Client: The target is a winged helix-turn-helix transcriptional regulator from Reyranella sp.

Target sequence: MKETKMALELNDDDKVSLDGLIRTVMTVRETDPEMPAQTLYALLEIVKNPGITMIELQNKLNMSSAGTSRVVSRLSQIEKPNVPGLDFVLRSENLMDRRNKIVQPTPKGLAFVRKLLRKL

Starting nanobody: QVQLQESGGGLEQPGGSLRLSCATSGVSFSIHYLGWYRQAPGKQRELVATFIGDSIKLYADFVEGRFTISRDNAKNTVYLQMNGLRPEDTAVYYCHATIRKPGSNTGILYWGQGTQVTVSS

Folding the sequences together gives this model.
């Protein structure tokens, strides 16, 4: 039997890599079945760049300041009054210079991202 | 009130060693970050090494295995063992902590006064 579409088929290495991506997505869904892609993207950028400013994150996400704040709140300990968040990040400020609010991962957030990396 | 007090800076030769200490006091909240930054003249303050939570350690790439962060919880002290010192390590080294306010998404950044490390031939 001849395969007439071999140029479009995934090879075995591609299929193994795809399994890793599937496992990663399944792990995200176990934590938050409804997690938006931009929320996961924000978490990954924060873990990659600990201490990223809210402004830098806003630019990377290509979002409004209000939208960025909501994404960070969902990743924080408290998403909104009486609604817990994921506790993966902490919004931090210097009392002597409050204009540059930053975002840092928590130990729980770092552990989660490392878990994702192990699924790849 | 939270206080961070560094010690152990000084003048060293290239290849030498120093051990920095930072005593912490006045902490009644959980510490999320505890470690070290440095600032050379005309440069921005940059991370050197930090604990994240109780046991996760993060080192800047330029450390290249030369520095080791450690802590003694009984003494409320974090240390930076600096080996293989180079002239480019010359900077003011600052102890740093991020402490979460209870019931809040907000961390507060605390800094020590800094301790000078000078490496010259």

Consultant: Every structure and binding effect here is a prediction, made by evaluating computer-generated interfaces, and none is measured.

Client: Numbering sequentially along each chain, what does N105Q do in the binder's CDR3?

Consultant: Predicted binding stays about the same, so the starting nanobody remains the working design. N105 rests against the target's S76 and I78 and hydrogen-bonds to the backbone of Q77, I78 and R91. The longer glutamine keeps only the packing against I78. Nearby, binder R100 loses its salt bridge to target D87, while binder T106 gains contact with target S92. The contacts don't explain why these losses cost so little.

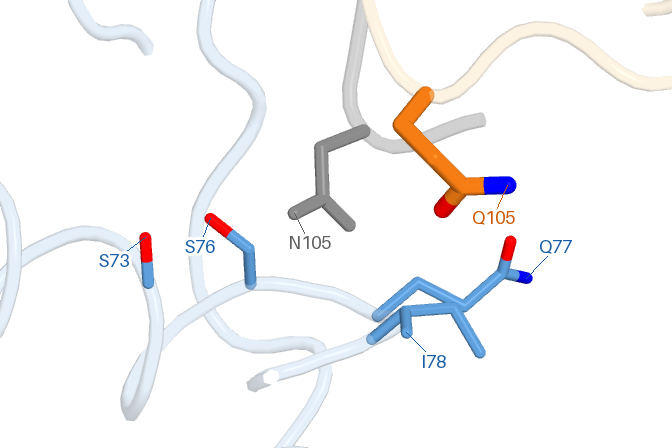
N105Q beside target S76, Q77 and I78, with the old side chain gray, the new one orange and target residues blue. These views use one predicted model apiece and draw its polar contacts as dashes; the text goes by what most predictions agree on, which may be fewer bonds.

Client: What about aspartate there, N105D?

Consultant: It is neither a better nor a poorer predicted binder, and N105 stays. Aspartate has asparagine's shape but no side-chain hydrogen-bond donor. It only grazes the target's I78, L90 and R91, and the old hydrogen bonds disappear, which again suggests they contribute little.

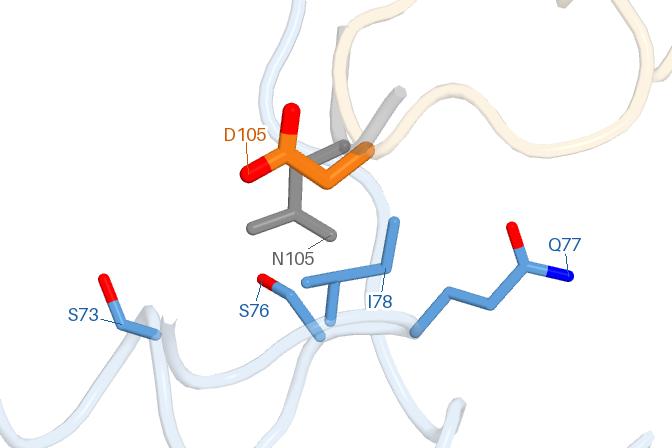
N105D with target S73, S76, Q77 and I78.

Client: How does G107T fare, further along CDR3?

Consultant: That variant is a far poorer predicted binder and is dropped. G107 makes backbone-to-backbone hydrogen bonds with R91 and E93 in a target strand. With threonine, the binder cannot be placed reliably, so there are no new contacts to interpret. Such close backbone pairing may leave no room for a side chain.

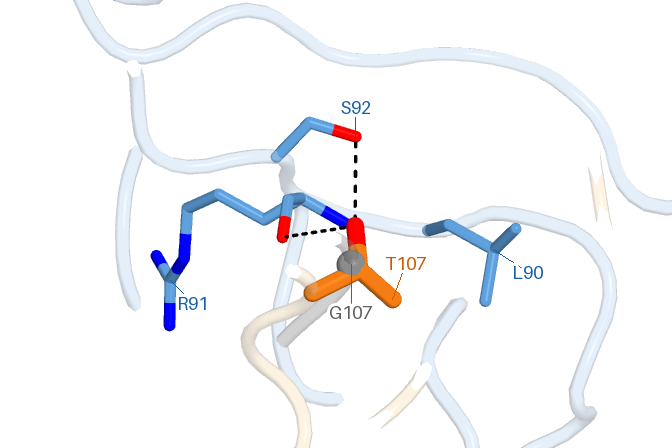
G107T next to target L90, R91 and S92.

Client: And I56M, in CDR2?

Consultant: The prediction is essentially unchanged, so I56 is retained. Isoleucine lies against P107 and L110 in a target helix. The longer, more flexible methionine keeps L110 and exchanges P107 for R114. Either hydrophobic side chain seems to cover this patch adequately.

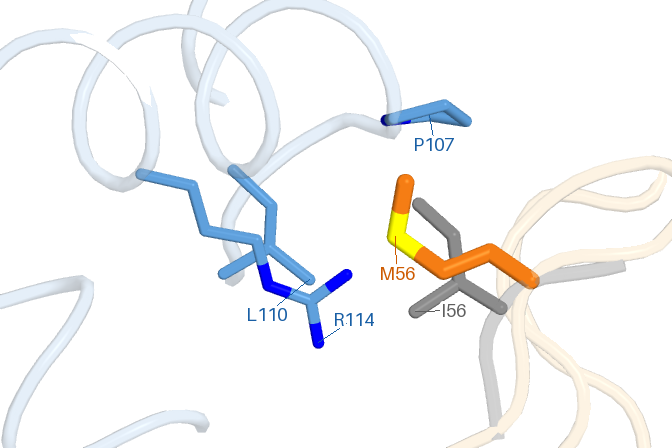
I56M with target P107, L110 and R114.

Client: Back in CDR3, what comes of I108L?

Consultant: It makes a comparable predicted binder and is not adopted. Isoleucine sits against the target's E93 and L95, whereas leucine, branched one carbon further out, only brushes them. Close packing here appears to add little.

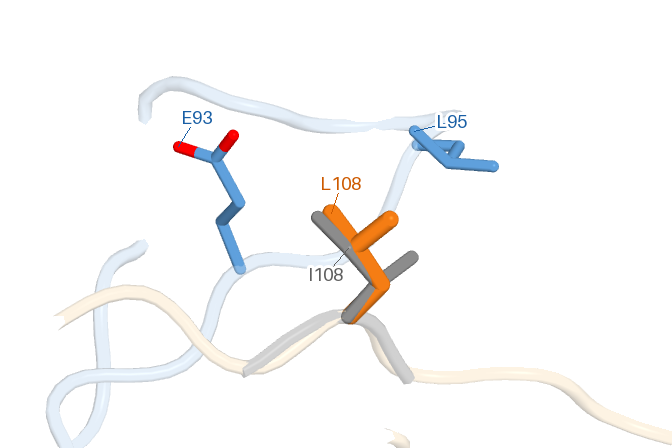
I108L alongside target E93 and L95.

Client: What happens with G107V in the same loop?

Consultant: The result is a much poorer predicted binder, so glycine stays. In place of the backbone pairing with target R91 and E93, there is no dependable bound arrangement. Valine is shaped like threonine but lacks its hydroxyl, so polarity is unlikely to be the shared problem.

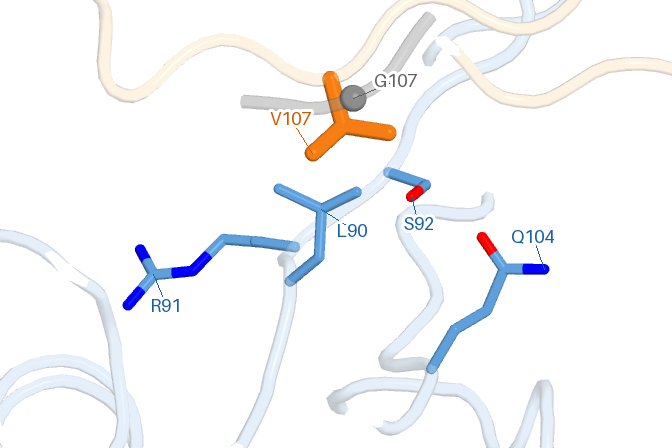
G107V laid onto the working design's pose, with target L90, R91, S92 and Q104.

Client: What about its CDR3 neighbour, with T106E?

Consultant: This is a better predicted binder, and it becomes the working design. Threonine rested against target E93, while glutamate forms salt bridges with the target's R91 and K101. It also brings its negative charge near E93, and binder N105 and I108 each give up some contact. The attraction to the basic side chains probably outweighs those costs.

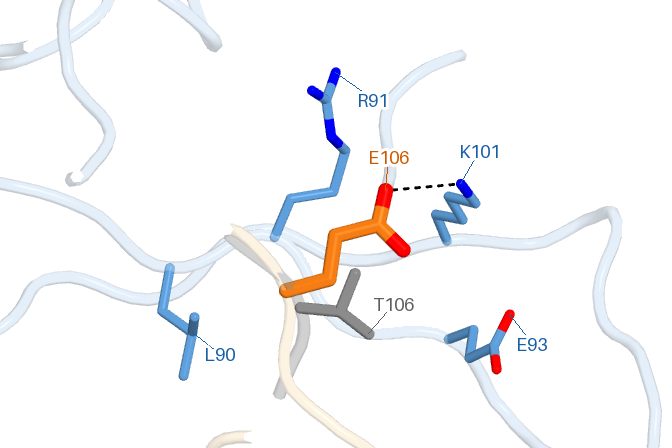
T106E among target R91, E93 and K101.

Client: With E106 in place, how does Y33T in CDR1 turn out?

Consultant: It gives a better predicted binder and is carried forward. Tyrosine lay against target Q104 and hydrogen-bonded to the backbone of P105. Threonine both touches Q104 and hydrogen-bonds to it, and binder I52 gains packing against target P105 and T106. A plausible reading is that the smaller residue suits the glutamine's amide while letting CDR2 settle closer.

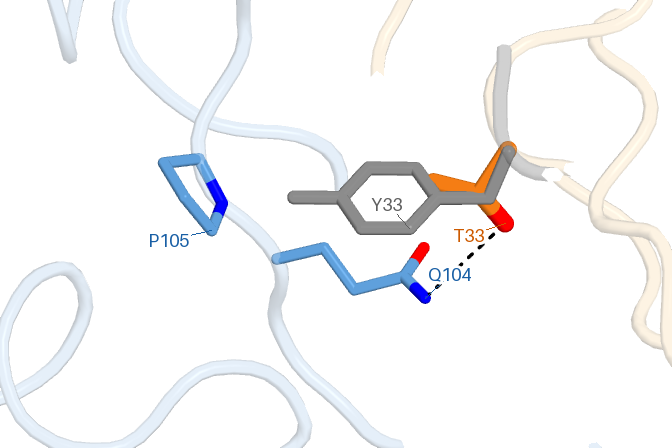
Y33T with target Q104 and P105.

Client: What does L109N do in CDR3?

Consultant: As a predicted binder it is level with the working design, which keeps L109. Leucine contacts the target's N94 and I102 and pairs its backbone with E93. Asparagine preserves all that and adds packing and hydrogen bonds along target S92, E93 and N94. Those bonds may only repay the cost of taking a polar amide out of water.

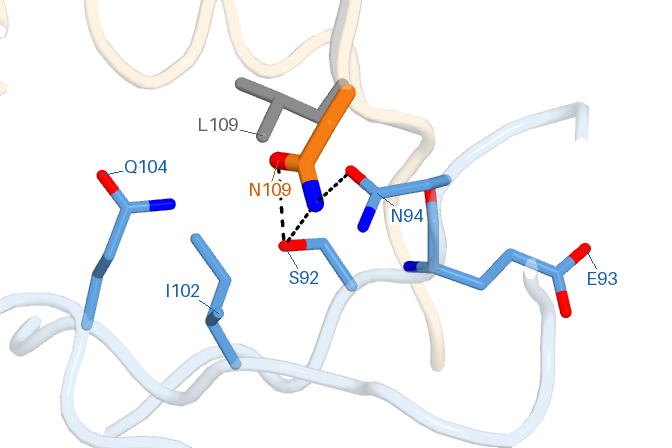
L109N beside target S92, E93, N94 and I102.

Client: And I108W, one residue earlier?

Consultant: Tryptophan makes a poorer predicted binder, so it is set aside. In the working design, I108 touches target L95, whereas the indole lies against E93 instead. Since leucine was tolerated earlier with little contact, losing L95 is probably not the whole cause. The bulky ring may fit awkwardly beside the paired backbones.

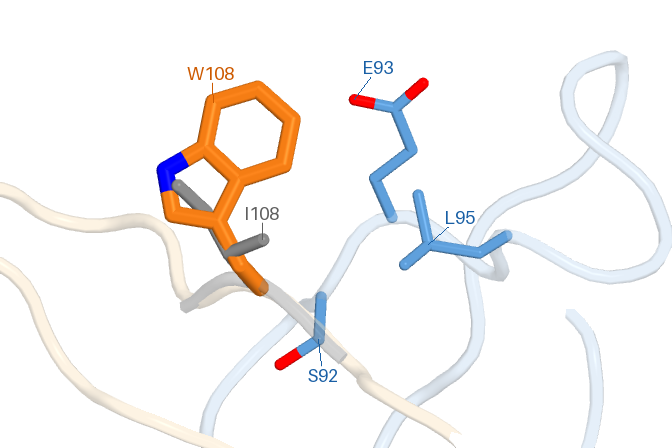
I108W with target S92, E93 and L95.

Client: How does the CDR3 substitution G107Y compare?

Consultant: It is a far poorer predicted binder, and the working design stands. Glycine's hydrogen bonds to target R91 and E93 give way to a complex too uncertain to read. If threonine and valine are already too large here, an aromatic ring would be too.

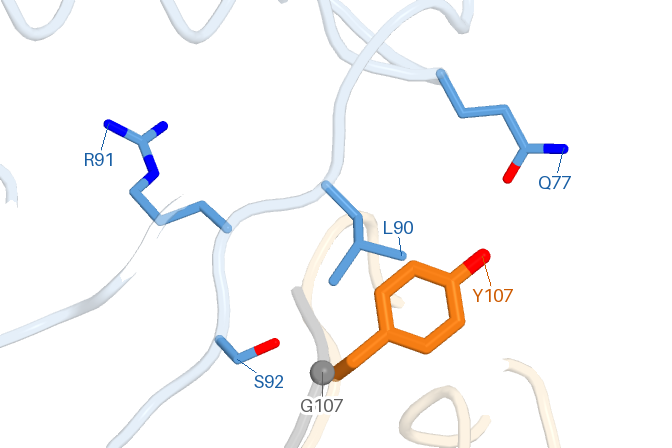
G107Y near target Q77, L90, R91 and S92.

Client: Over in CDR2, what is the effect of L58E?

Consultant: A poorer predicted binder results, and glutamate is not kept. Leucine leans on P50 in a target loop, but glutamate finds no lasting partner, and binder I52 loses its contact with target P105. Proline's nonpolar ring offers nothing to a carboxylate, which likely explains the decline.

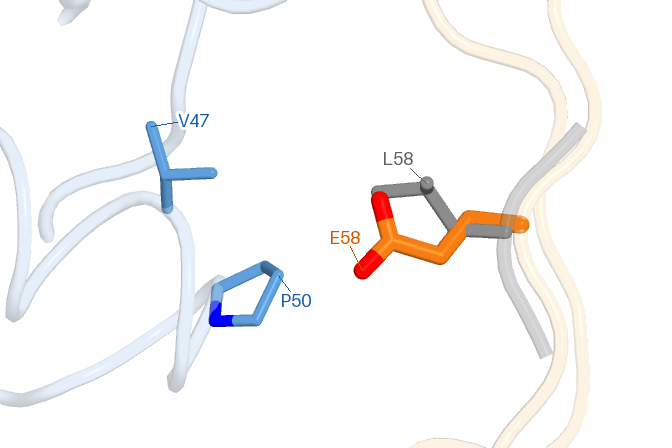
L58E with target V47 and P50.

Client: What about L109I in CDR3?

Consultant: There is no real difference in predicted binding, so leucine remains. Isoleucine retains the backbone bond to target E93 and the packing against N94 and I102, and also rests on S92 and E93. The backbone bond, common to leucine, asparagine and isoleucine, may matter more than the side chain.

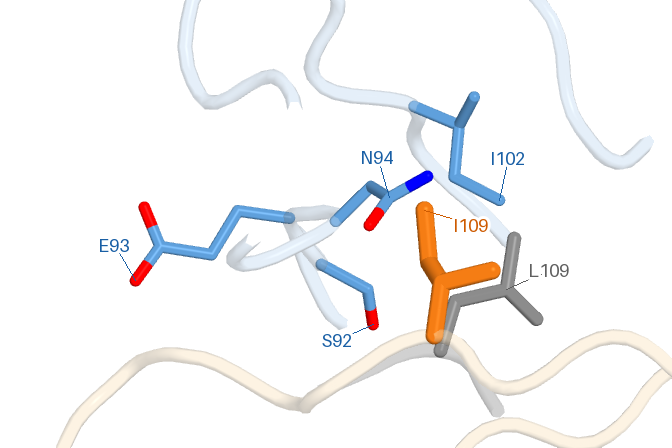
L109I among target S92, E93, N94 and I102.

Client: And a positive charge in that loop, G107K?

Consultant: That yields a much poorer predicted binder and is discarded. No trustworthy structure emerges to show whether glycine's pairing with target R91 and E93 survives. Polar, nonpolar, aromatic and charged replacements all fare alike, pointing to a lack of space or a backbone shape that glycine adopts most easily.

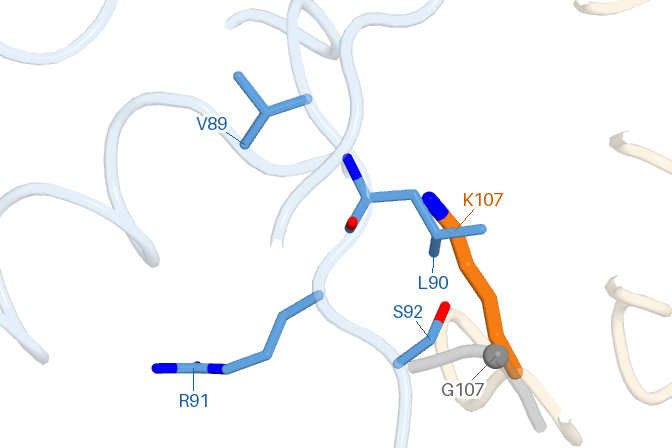
G107K superimposed on the working design's pose, with target V89, L90, R91 and S92.

Client: What does T98Y do, near the start of CDR3?

Consultant: The variant is a far poorer predicted binder, so T98 is retained. Threonine hydrogen-bonds to target Q104, and with tyrosine the binder has no convincing placement. Both residues carry a hydroxyl, but tyrosine holds it much further out, on a ring that probably crowds this site.

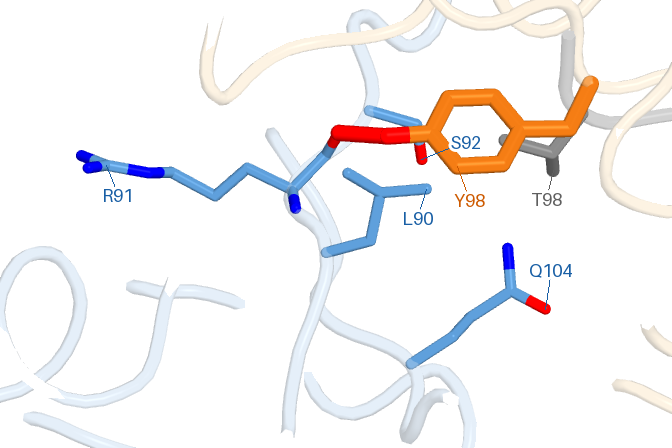
T98Y with target L90, R91, S92 and Q104.

Client: Returning to CDR1, how does T33D fare?

Consultant: Aspartate makes a much poorer predicted binder, and T33 stays. It still hydrogen-bonds to target Q104 but lacks threonine's packing there. Binder H32 also loses its hydrogen bond to the backbone of target P105, and binder I52 loses contact with that proline. Burying an unpaired charge may be costly and may unsettle the neighbours.

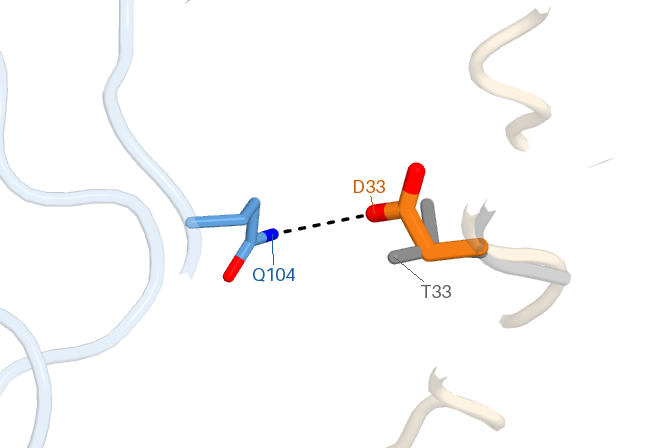
T33D next to target Q104.

Client: What comes of L58F in CDR2?

Consultant: It is a better predicted binder, and F58 joins the working design. Like leucine, phenylalanine rests on target P50, while binder I52 loses contact with target T106, so the contacts alone don't explain the gain. Aromatic rings often stack well against proline, and that may be happening here.

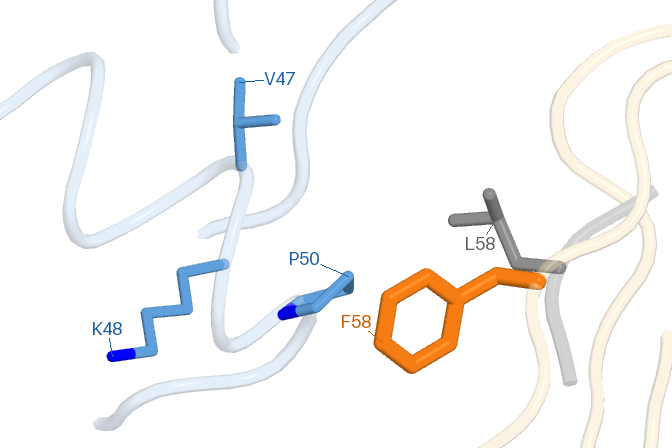
L58F beside target V47, K48 and P50.

Client: With F58 present, what does L109N do in CDR3?

Consultant: Once again it is an equivalent predicted binder, and L109 is kept. Asparagine maintains leucine's contacts and adds hydrogen bonds to target S92 and N94. Meanwhile, binder H32 and T98 lose packing against target Q104, and binder W111 against target M96. Extra hydrogen bonds bring no net predicted benefit in either background.

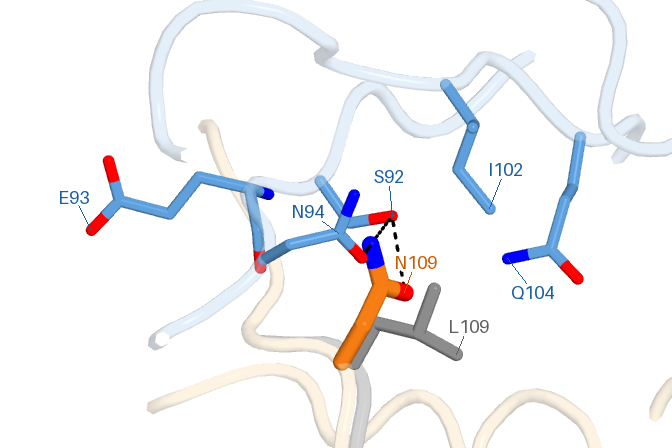
L109N with target S92, E93, N94, I102 and Q104.

Client: Which design comes out best overall?

Consultant: The one combining Y33T, L58F and T106E. It is a far better predicted binder than the starting nanobody, and its interface is modelled with confidence.

Its sequence is: QVQLQESGGGLEQPGGSLRLSCATSGVSFSIHTLGWYRQAPGKQRELVATFIGDSIKFYADFVEGRFTISRDNAKNTVYLQMNGLRPEDTAVYYCHATIRKPGSNEGILYWGQGTQVTVSS

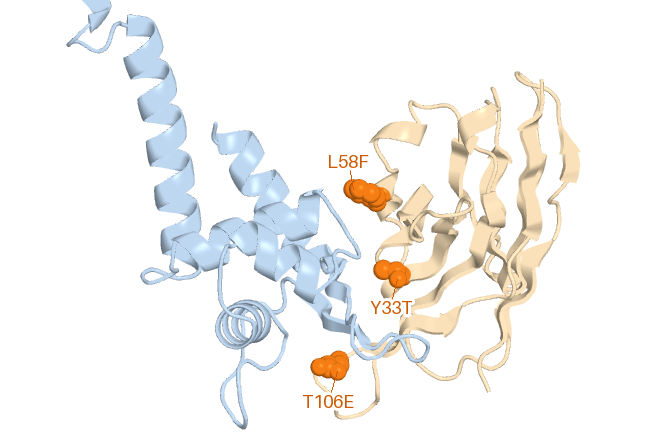
The whole final complex, with the target pale blue, the binder pale orange and the side chains that differ from the start as orange spheres.

Client: So what does this target want from a binder?

Consultant: The predictions favor a CDR3 that pairs its backbone with the target strand at R91 and E93, through binder positions 107 and 109, with glycine at 107. Beside it, they favor glutamate at binder 106 to reach the target's R91 and K101. Around target Q104, they prefer small, neutral hydrogen-bonding side chains, namely threonine at binder 33 and 98. Target P50 is best matched by phenylalanine among the residues tried at binder 58.

The modelled interface also has binder I52 and I56 covering target P107 and L110, and binder R100 forming a salt bridge with target D87, though of these only I56 is varied. Binder positions 56, 105, 108 and 109 accept replacements of similar size without predicted gain.

On the binder, the predictions argue against any side chain at 107, large aromatic rings at 98 or 108, and negative charge at 33 or 58. They also caution against choosing a substitution simply because it adds hydrogen bonds.